The target is a DUF4332 domain-containing protein, possibly just one domain of it, with this sequence: MSTITDIEGVGEVSAVKLRTAGVRTTEALLERGRTPQGRRELAKMTGFSEKVILEWVNRADMFRVRGIGSQYSDLLEAAGVDTVRELATRKAETLMESLAKANIEKNKVNKLPGLSRVKGWIQTAKTLRKGVEY

The starting design is a 71-residue minibinder: SNNMSPAERRERIKQILIILHTAMAYTRNDIEQLRGGPRAGDRATKDAVAANQRLLAPLERRFARLKREYD

Predicted complex (target, then binder):
Amino acid sequence: MSTITDIEGVGEVSAVKLRTAGVRTTEALLERGRTPQGRRELAKMTGFSEKVILEWVNRADMFRVRGIGSQYSDLLEAAGVDTVRELATRKAETLMESLAKANIEKNKVNKLPGLSRVKGWIQTAKTLRKGVEY
Amino acid sequence: SNNMSPAERRERIKQILIILHTAMAYTRNDIEQLRGGPRAGDRATKDAVAANQRLLAPLERRFARLKREYD
């Protein structure tokens, strides 16, 4: 289930504004906000800044990677991985160290992902169709 | 005396926690790969799983103890 409240920072008030604009799911957010023009329109309709809209769109894009949900996307963001494009550039072992450091500092997850799962995320990020245009 | 400041101690604990957290993640990954692999039914594989489980428990205890101090 991919409701927009699964995105960190989208609370009940934000969700109402997004749903009124026709965005009820993370998939809809990605579809509507994948382009700069779409983000500008969502910003006008909702009153959120284009920057905030893009941050949420990047999170929705990350949810396309199988096995990345709200907690792991929060951990990735804490480790400096904000986008699928950035995830595609990472080396698995180096990313593991960054995830461990981020989780010690920020307590995002109970268990770190295993190396095999991180390798799978990176491979998926490399092969996914382009999600967000910058 | 050569006593560590609270800030220096906290930083050293953080570095140890990073090492332990990573080691636990790799150990759990090894267990899952062994259990999900083509030789999962082999006696040698089952012995390797058990050995990794024995390594994991003390790592978890040390992590929990140090994490409580760090937090």
């Amino acid at each position: 289930m991919s409701t927009i409240t699964d995105i960190e920072g989208v609370g009940e008030v934000s969700a109402v504004k997004l749903r009124t604009a026709g965005v009820r799911t993370t998939e809809a957010l990605l579809e509507r906000g994948r382009t700069p023009q779409g983000r500008r329109e969502l910003a006008k309709m909702t009153g959120f800044s284009e920057k905030v809209i893009l941050e949420w769109v990047n999170r929705a894009d990350m949810f396309r990677v199988r096995g990345i949900g709200s907690q792991y996307s929060d951990l990735l963001e804490a480790a400096g991985v904000d986008t699928v494009r950035e995830l595609a550039t990472r080396k698995a072992e180096t990313l593991m160290e960054s995830l461990a450091k981020a989780n010690i500092e920020k307590n995002k997850v109970n268990k770190l992902p295993g190396l095999s799962r991180v390798k799978g995320w990176i491979q998926t990020a490399k092969t996914l169709r382009k999600g967000v245009e910058y | 005396s050569n006593n560590m400041s609270p800030a220096e101690r906290r930083e050293r604990i953080k570095q140890i926690l990073i090492i332990l957290h990573t080691a636990m993640a790799y150990t759990r990954n090894d267990i899952e790969q062994l259990r999900g692999g083509p030789r999962a039914g082999d006696r040698a594989t089952k012995d390797a799983v058990a050995a990794n489980q024995r390594l994991l428990a003390p790592l978890e205890r040390r992590f929990a103890r140090l994490k409580r101090e760090y937090d």

The site spans target residues 93 to 117, so any residue numbered 71 or below belongs to the binder. A helical stretch of the target presents M96, E97, A100, K101, N103, I104 and E105. A loop carrying N107, K111, L112 and G114 then leads into another helix at L115, S116 and R117.

The binder's first helix lies across this surface. K14 forms a salt bridge with target E105, L17 and I18 rest on I104, and I18 also touches K101. H21 sits among A100, I104 and L112 and hydrogen-bonds to N103. Further along, A25 meets L112, Y26 meets M96 and L115, R28 lies near the similarly charged K111, and N29 reaches G114 and S116. From the second helix, F63, K67 and Y70 converge on target I104, with K67 also hydrogen-bonding to N107.

Every structure and binding effect here is computed rather than measured. Each round changes the working design, meaning the best one so far, and is judged against it.

Round 1 tries L17K. The variant's predicted affinity, set against the starting design, comes out far behind. Leucine lies against target I104, whereas with lysine the binder has no reliable placement. A long, charged side chain probably suits this hydrophobic neighbor poorly, since burying a charge means stripping away its water. L17 stays.

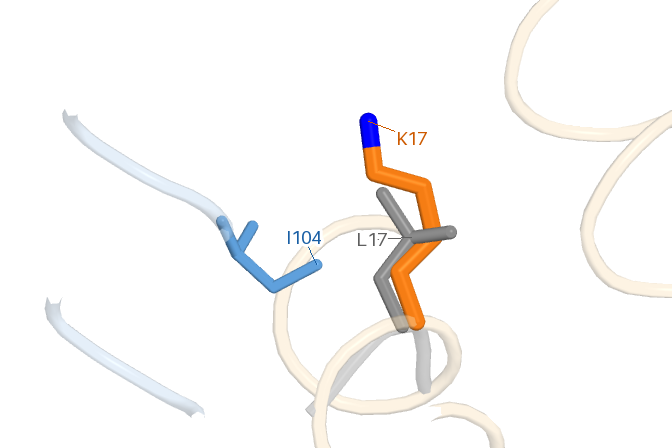
L17K beside target I104, with the old side chain in gray, the new one in orange and the target in blue. Throughout, dashed lines are the polar contacts of just the one model drawn; the description keeps to bonds found in a majority of the models.

Round 2 makes N29D, and the binder is predicted to bind much more avidly. Asparagine touches target G114 and hydrogen-bonds to both the backbone and side chain of S116. Aspartate keeps all of this and also nestles against L115 and S116. The two side chains are nearly the same shape, which points to charge as the cause: the start of a helix exposes backbone NH groups that welcome a carboxylate, and target R117 is nearby. N29D enters the working design.

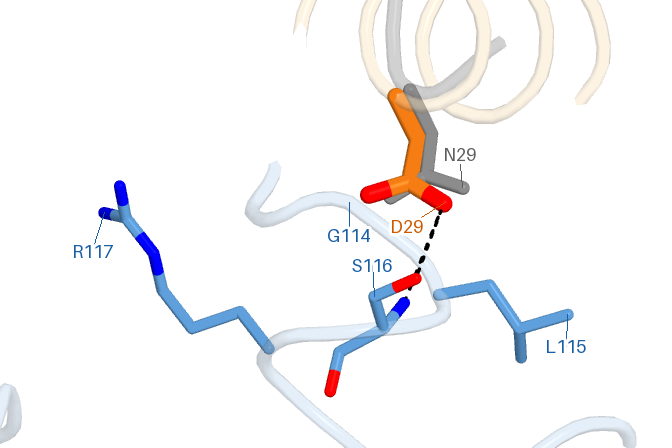
N29D with target G114, L115, S116 and R117.

Round 3 tests D29L, and computed binding strength seems far lower than for the working design. Aspartate's hydrogen bonds to target S116 give way to a complex that cannot be modelled with confidence. Leucine has a similar branched outline but no polar atoms in its side chain, suggesting that filling this space is not enough. D29 stays.

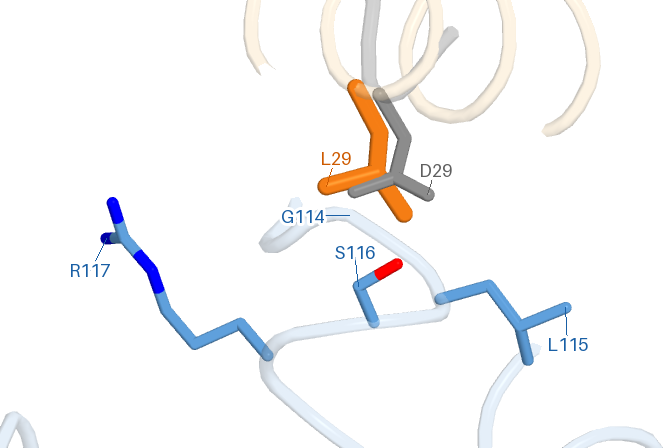
D29L laid onto the earlier design's pose, with target G114 through R117.

Round 4 brings D29E, with which the modelled binder holds the target far less firmly. Glutamate keeps the hydrogen bonds to target S116 and adds others to the backbone of L115 and R117. However, it no longer packs against L115, and binder H21 loses touch with A100. The longer side chain may shift how this design sits, though the contacts do not clearly explain so large a drop. Extra hydrogen bonds need not mean a better design, and the change is discarded.

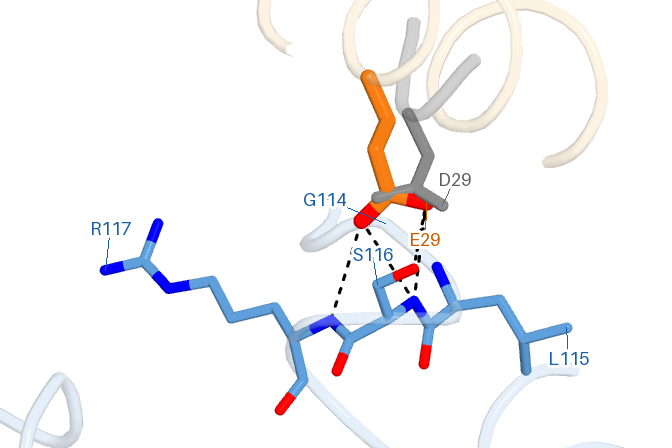
D29E with target G114, L115, S116 and R117.

Round 5 moves to I18R, whose predicted affinity falls far behind that of the working design. Isoleucine leans on target K101, while the arginine variant finds no dependable binding position. Repulsion between two positive side chains could contribute, as could the loss of isoleucine's compact shape. I18 stays.

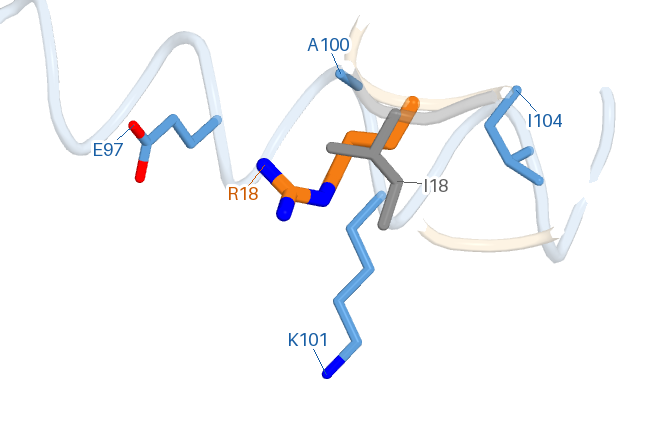
I18R laid onto the earlier design's pose, with target E97, A100, K101 and I104.

Round 6 tries I18M, and the binder is expected to bind much less avidly. Methionine touches target K101 just as isoleucine does. Elsewhere, binder K14 settles against E105 and Y70 gains a hydrogen bond to it, but K14 also approaches the positive charge of K101. These mixed shifts leave the size of the loss unexplained. Perhaps flexible methionine seats the helix less well than stiff, branched isoleucine, which is retained.

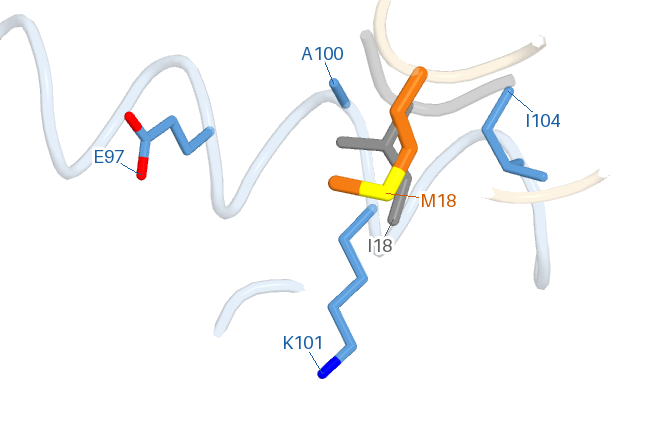
I18M with target E97, A100, K101 and I104.

Round 7 makes I18W, and modelled binding strength seems far lower than for the working design. The contact with target K101 is replaced by an uncertain arrangement of the two chains. Tryptophan may simply be too bulky. Taken with methionine, it suggests that hydrophobicity alone does not satisfy this position, so I18 remains.

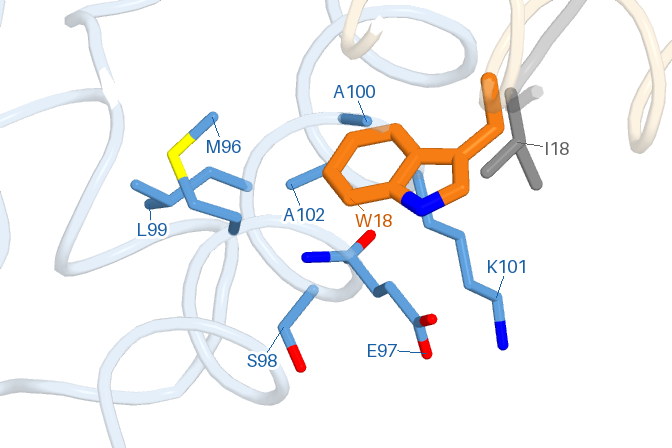
I18W laid onto the earlier design's pose, with target M96 through A102.

Round 8 tests Q33A, and in the prediction the binder holds the target much less firmly. Glutamine only grazes target S116, and alanine makes no consistent contact. So slight a contact does not account for the loss, although glutamine might support the polar surroundings of D29, one helical turn away. A residue that looks peripheral is not necessarily free to change. Q33 is kept.

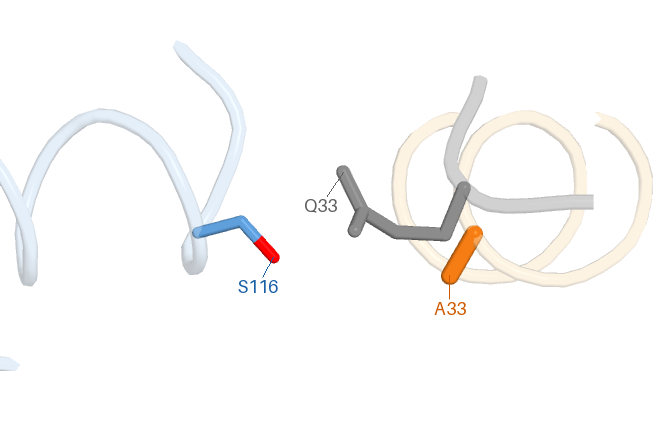
Q33A beside target S116.

Round 9 introduces L17Y. Its computed affinity, set against the working design, comes out far behind. Where leucine rests on target I104, tyrosine leaves the binder without a trustworthy fit. Tyrosine and lysine both reach further than leucine and end in a polar group, so the space beside I104 may be too confined for either. L17 stays.

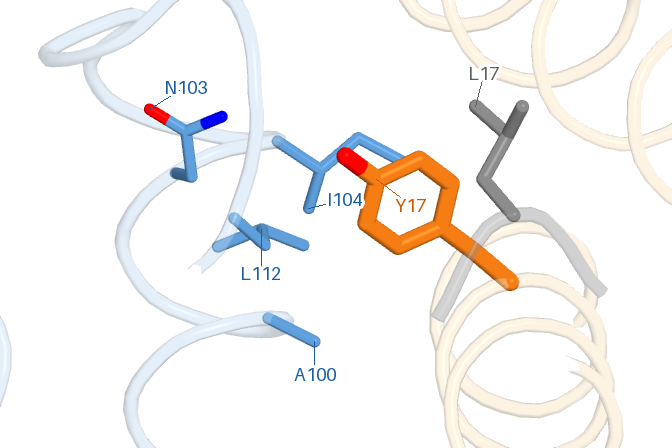
L17Y with target A100, N103, I104 and L112.

Round 10 tries I18E, and the binder is predicted to bind far less avidly. Glutamate could in principle pair with target K101, the lysine that isoleucine touches, yet no convincing complex emerges. With both charges faring badly here, the likelier reading is that isoleucine fits against the hydrocarbon stem of that lysine. A charged target residue does not always call for an opposite charge. I18 is kept.

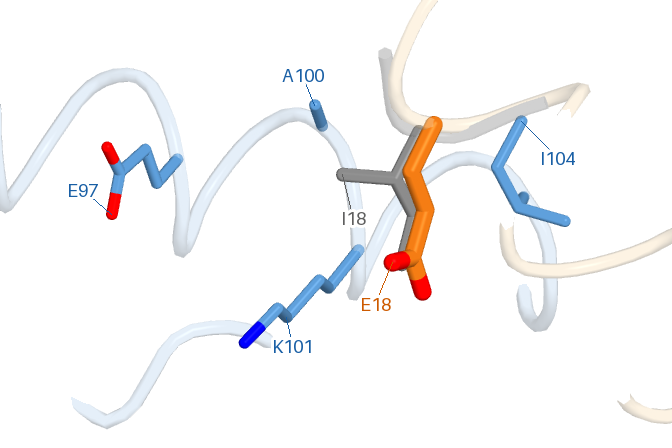
I18E with target E97, A100, K101 and I104.

Round 11 makes A25V, for which predicted binding strength seems far below that of the working design. Alanine's methyl group sits against target L112, and with valine the binder cannot be placed reliably. The chains probably approach too closely here to admit even a modestly larger residue. Valine is also less favorable in a helix. A25 stays.

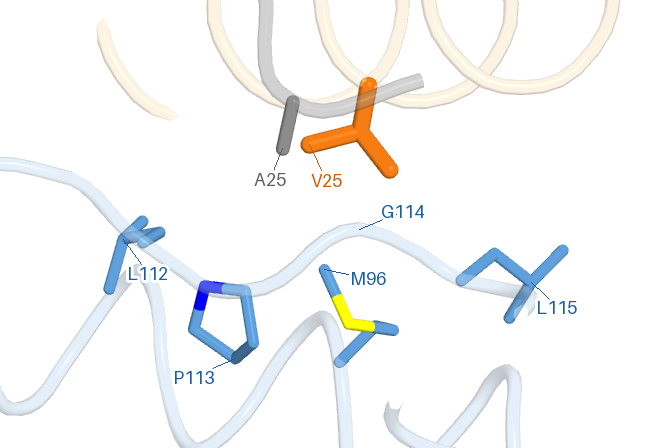
A25V with target M96 and L112 through L115.

Round 12 turns to the second helix with Y70R, and the modelled binder holds the target less firmly. Tyrosine lies against target I104, whereas arginine hydrogen-bonds to that residue's backbone instead. Binder I18 gains contact with I104, but H21 loses A100 and K67 loses its hydrogen bond to N107. The new polar link seems a poor trade for the aromatic cover and these other contacts. Y70 is retained.

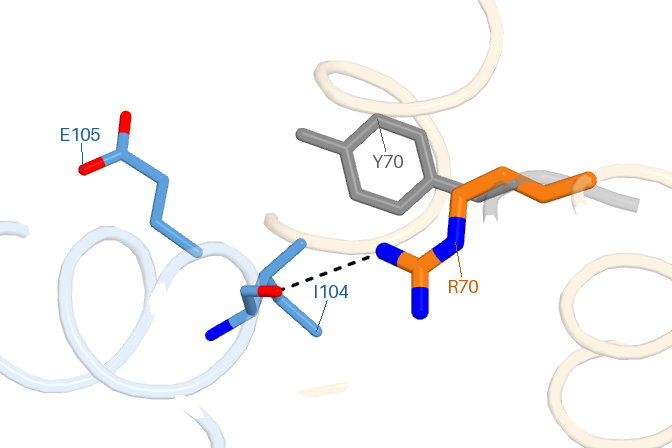
Y70R with target I104 and E105.

Round 13 tests A25W, and its predicted affinity trails the working design by a wide margin. Alanine's close contact with target L112 gives way to an unresolved binding position. This agrees with the valine result: if there is little room against the target loop, an indole ring would be expected to force the chains apart. A25 remains.

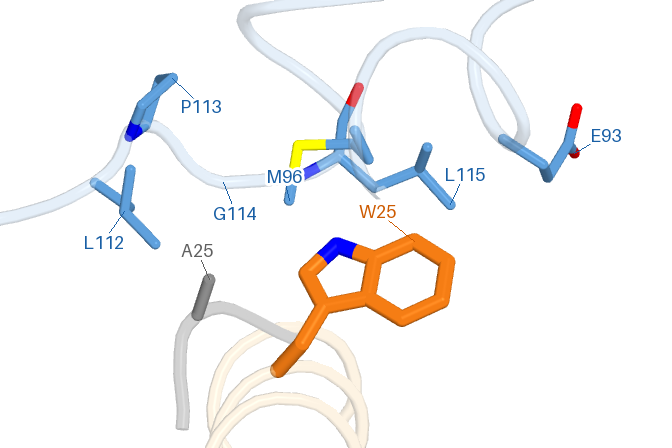
A25W with target E93, M96 and L112 through L115.

Round 14 brings D29T, with which the binder is expected to bind much less avidly. Aspartate engages target G114 through S116, but the threonine variant has no well-defined docking. Although threonine can hydrogen-bond, it is neutral and has a shorter reach, so its hydroxyl probably cannot stand in for the carboxylate. D29 stays.

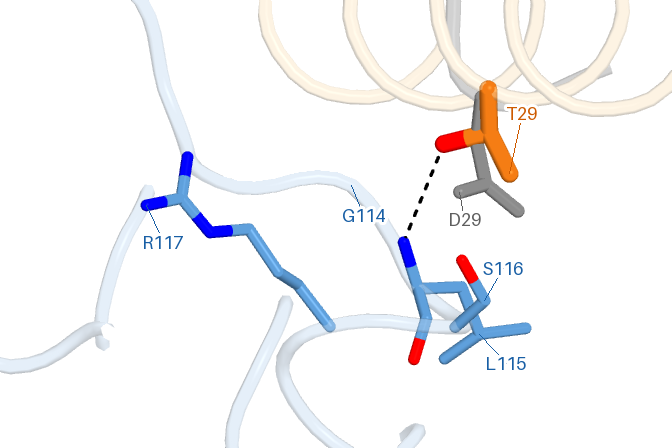
D29T with target G114, L115, S116 and R117.

Round 15 makes A25E, and computed binding strength seems far lower than for the working design. Once more, replacing the methyl group against target L112 leaves no credible complex. Glutamate is generally comfortable in helices, so lack of space is the simplest explanation shared with valine and tryptophan. Placing a charge against leucine may add to the cost. A25 is kept.

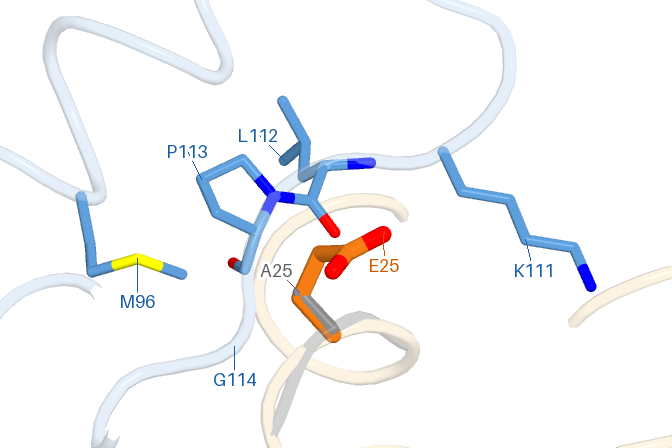
A25E laid onto the earlier design's pose, with target M96 and K111 through G114.

Round 16 tries T22I, and the binder is predicted to hold the target more firmly. Threonine only brushes target M96, A100 and L112, while isoleucine settles against E97 and A100. Elsewhere, binder K14 gains packing against E105 and Y70 hydrogen-bonds to it. Those same E105 contacts appear with I18M, so they are unlikely to explain the gain alone. More plausibly, trading a hydroxyl for a larger nonpolar group fills a loosely occupied space. T22I joins N29D in the working design.

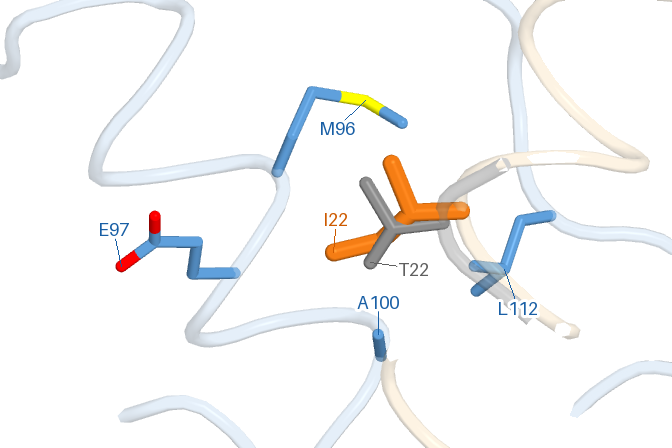
T22I with target M96, E97, A100 and L112.

Round 17 repeats D29E, now with I22 present. The variant's predicted affinity comes out about even with the working design. As before, glutamate preserves aspartate's contacts with target G114 and S116 and adds hydrogen bonds to the backbone of L115 and R117. This time binder H21 keeps A100, and I22 gains contact with M96. The fuller packing at position 22 may steady the helix enough to accommodate the longer acid, so a change's effect can depend on its background. With no clear gain, D29 stays.

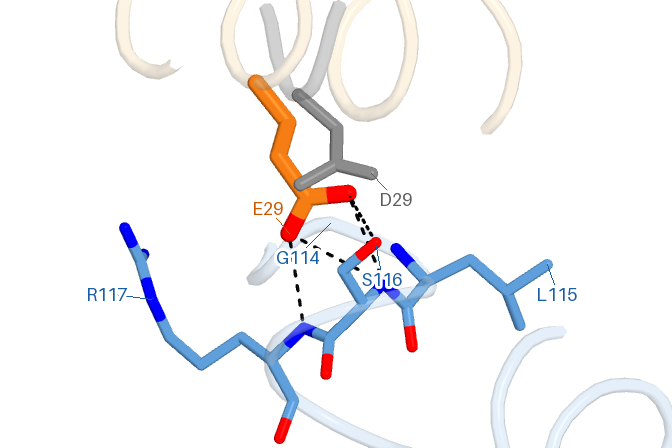
D29E in the design carrying I22, with target G114 through R117.

Round 18 tests L17T, and by the prediction the binder may well bind about as avidly as before. Threonine touches target I104 as leucine does, and neighboring binder I18 picks up a contact with I104 too. Set beside lysine and tyrosine, this suggests that position 17 needs a compact, uncharged side chain more than it needs leucine itself. The change is not carried forward.

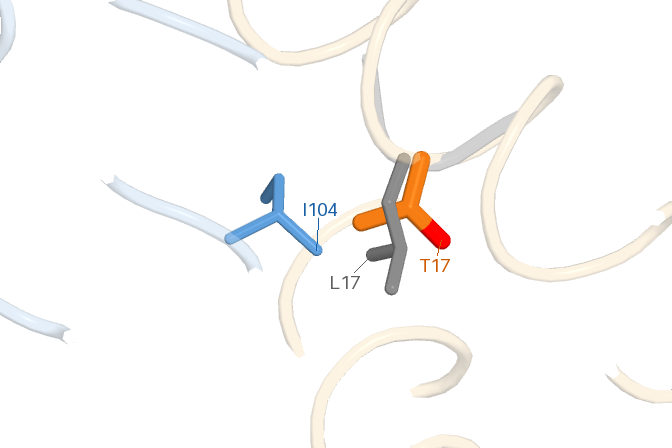
L17T beside target I104.

The best design overall is N29D+T22I, with this sequence: SNNMSPAERRERIKQILIILHIAMAYTRDDIEQLRGGPRAGDRATKDAVAANQRLLAPLERRFARLKREYD

It is predicted to bind far better than the starting design, and its interface is modelled with confidence. That interface also includes a salt bridge between binder E32 and target R117 that is absent at the start.

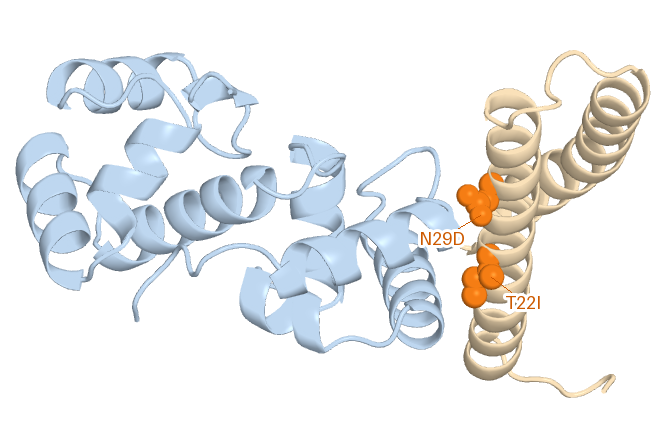
The whole final complex, with the target in pale blue, the binder in pale orange and the side chains of N29D+T22I as orange spheres.

For this target, the predictions favor a binder that combines a polar anchor with closely fitted nonpolar packing. The anchor is an acid at position 29, hydrogen-bonded to target S116 at the start of a helix. Aspartate serves with or without I22, glutamate matches it only with I22 present, and leucine and threonine fare poorly. The packing comes from isoleucine at 22 against target E97 and A100, isoleucine at 18 against K101, and a small alanine at 25 against L112. Around target I104, the predictions favor leucine or threonine at 17 and tyrosine over arginine at 70. Binder K14, H21, Y26, R28, E32, F63 and K67 also line the interface, though no round tests them.

The changes to avoid are enlarging A25, putting a long or bulky residue at 17, replacing I18 with something charged, flexible or large, and trimming Q33 to alanine. Along the nonpolar part of this site, the predictions favor a side chain whose size and shape fit over one that merely offers more surface or a complementary charge.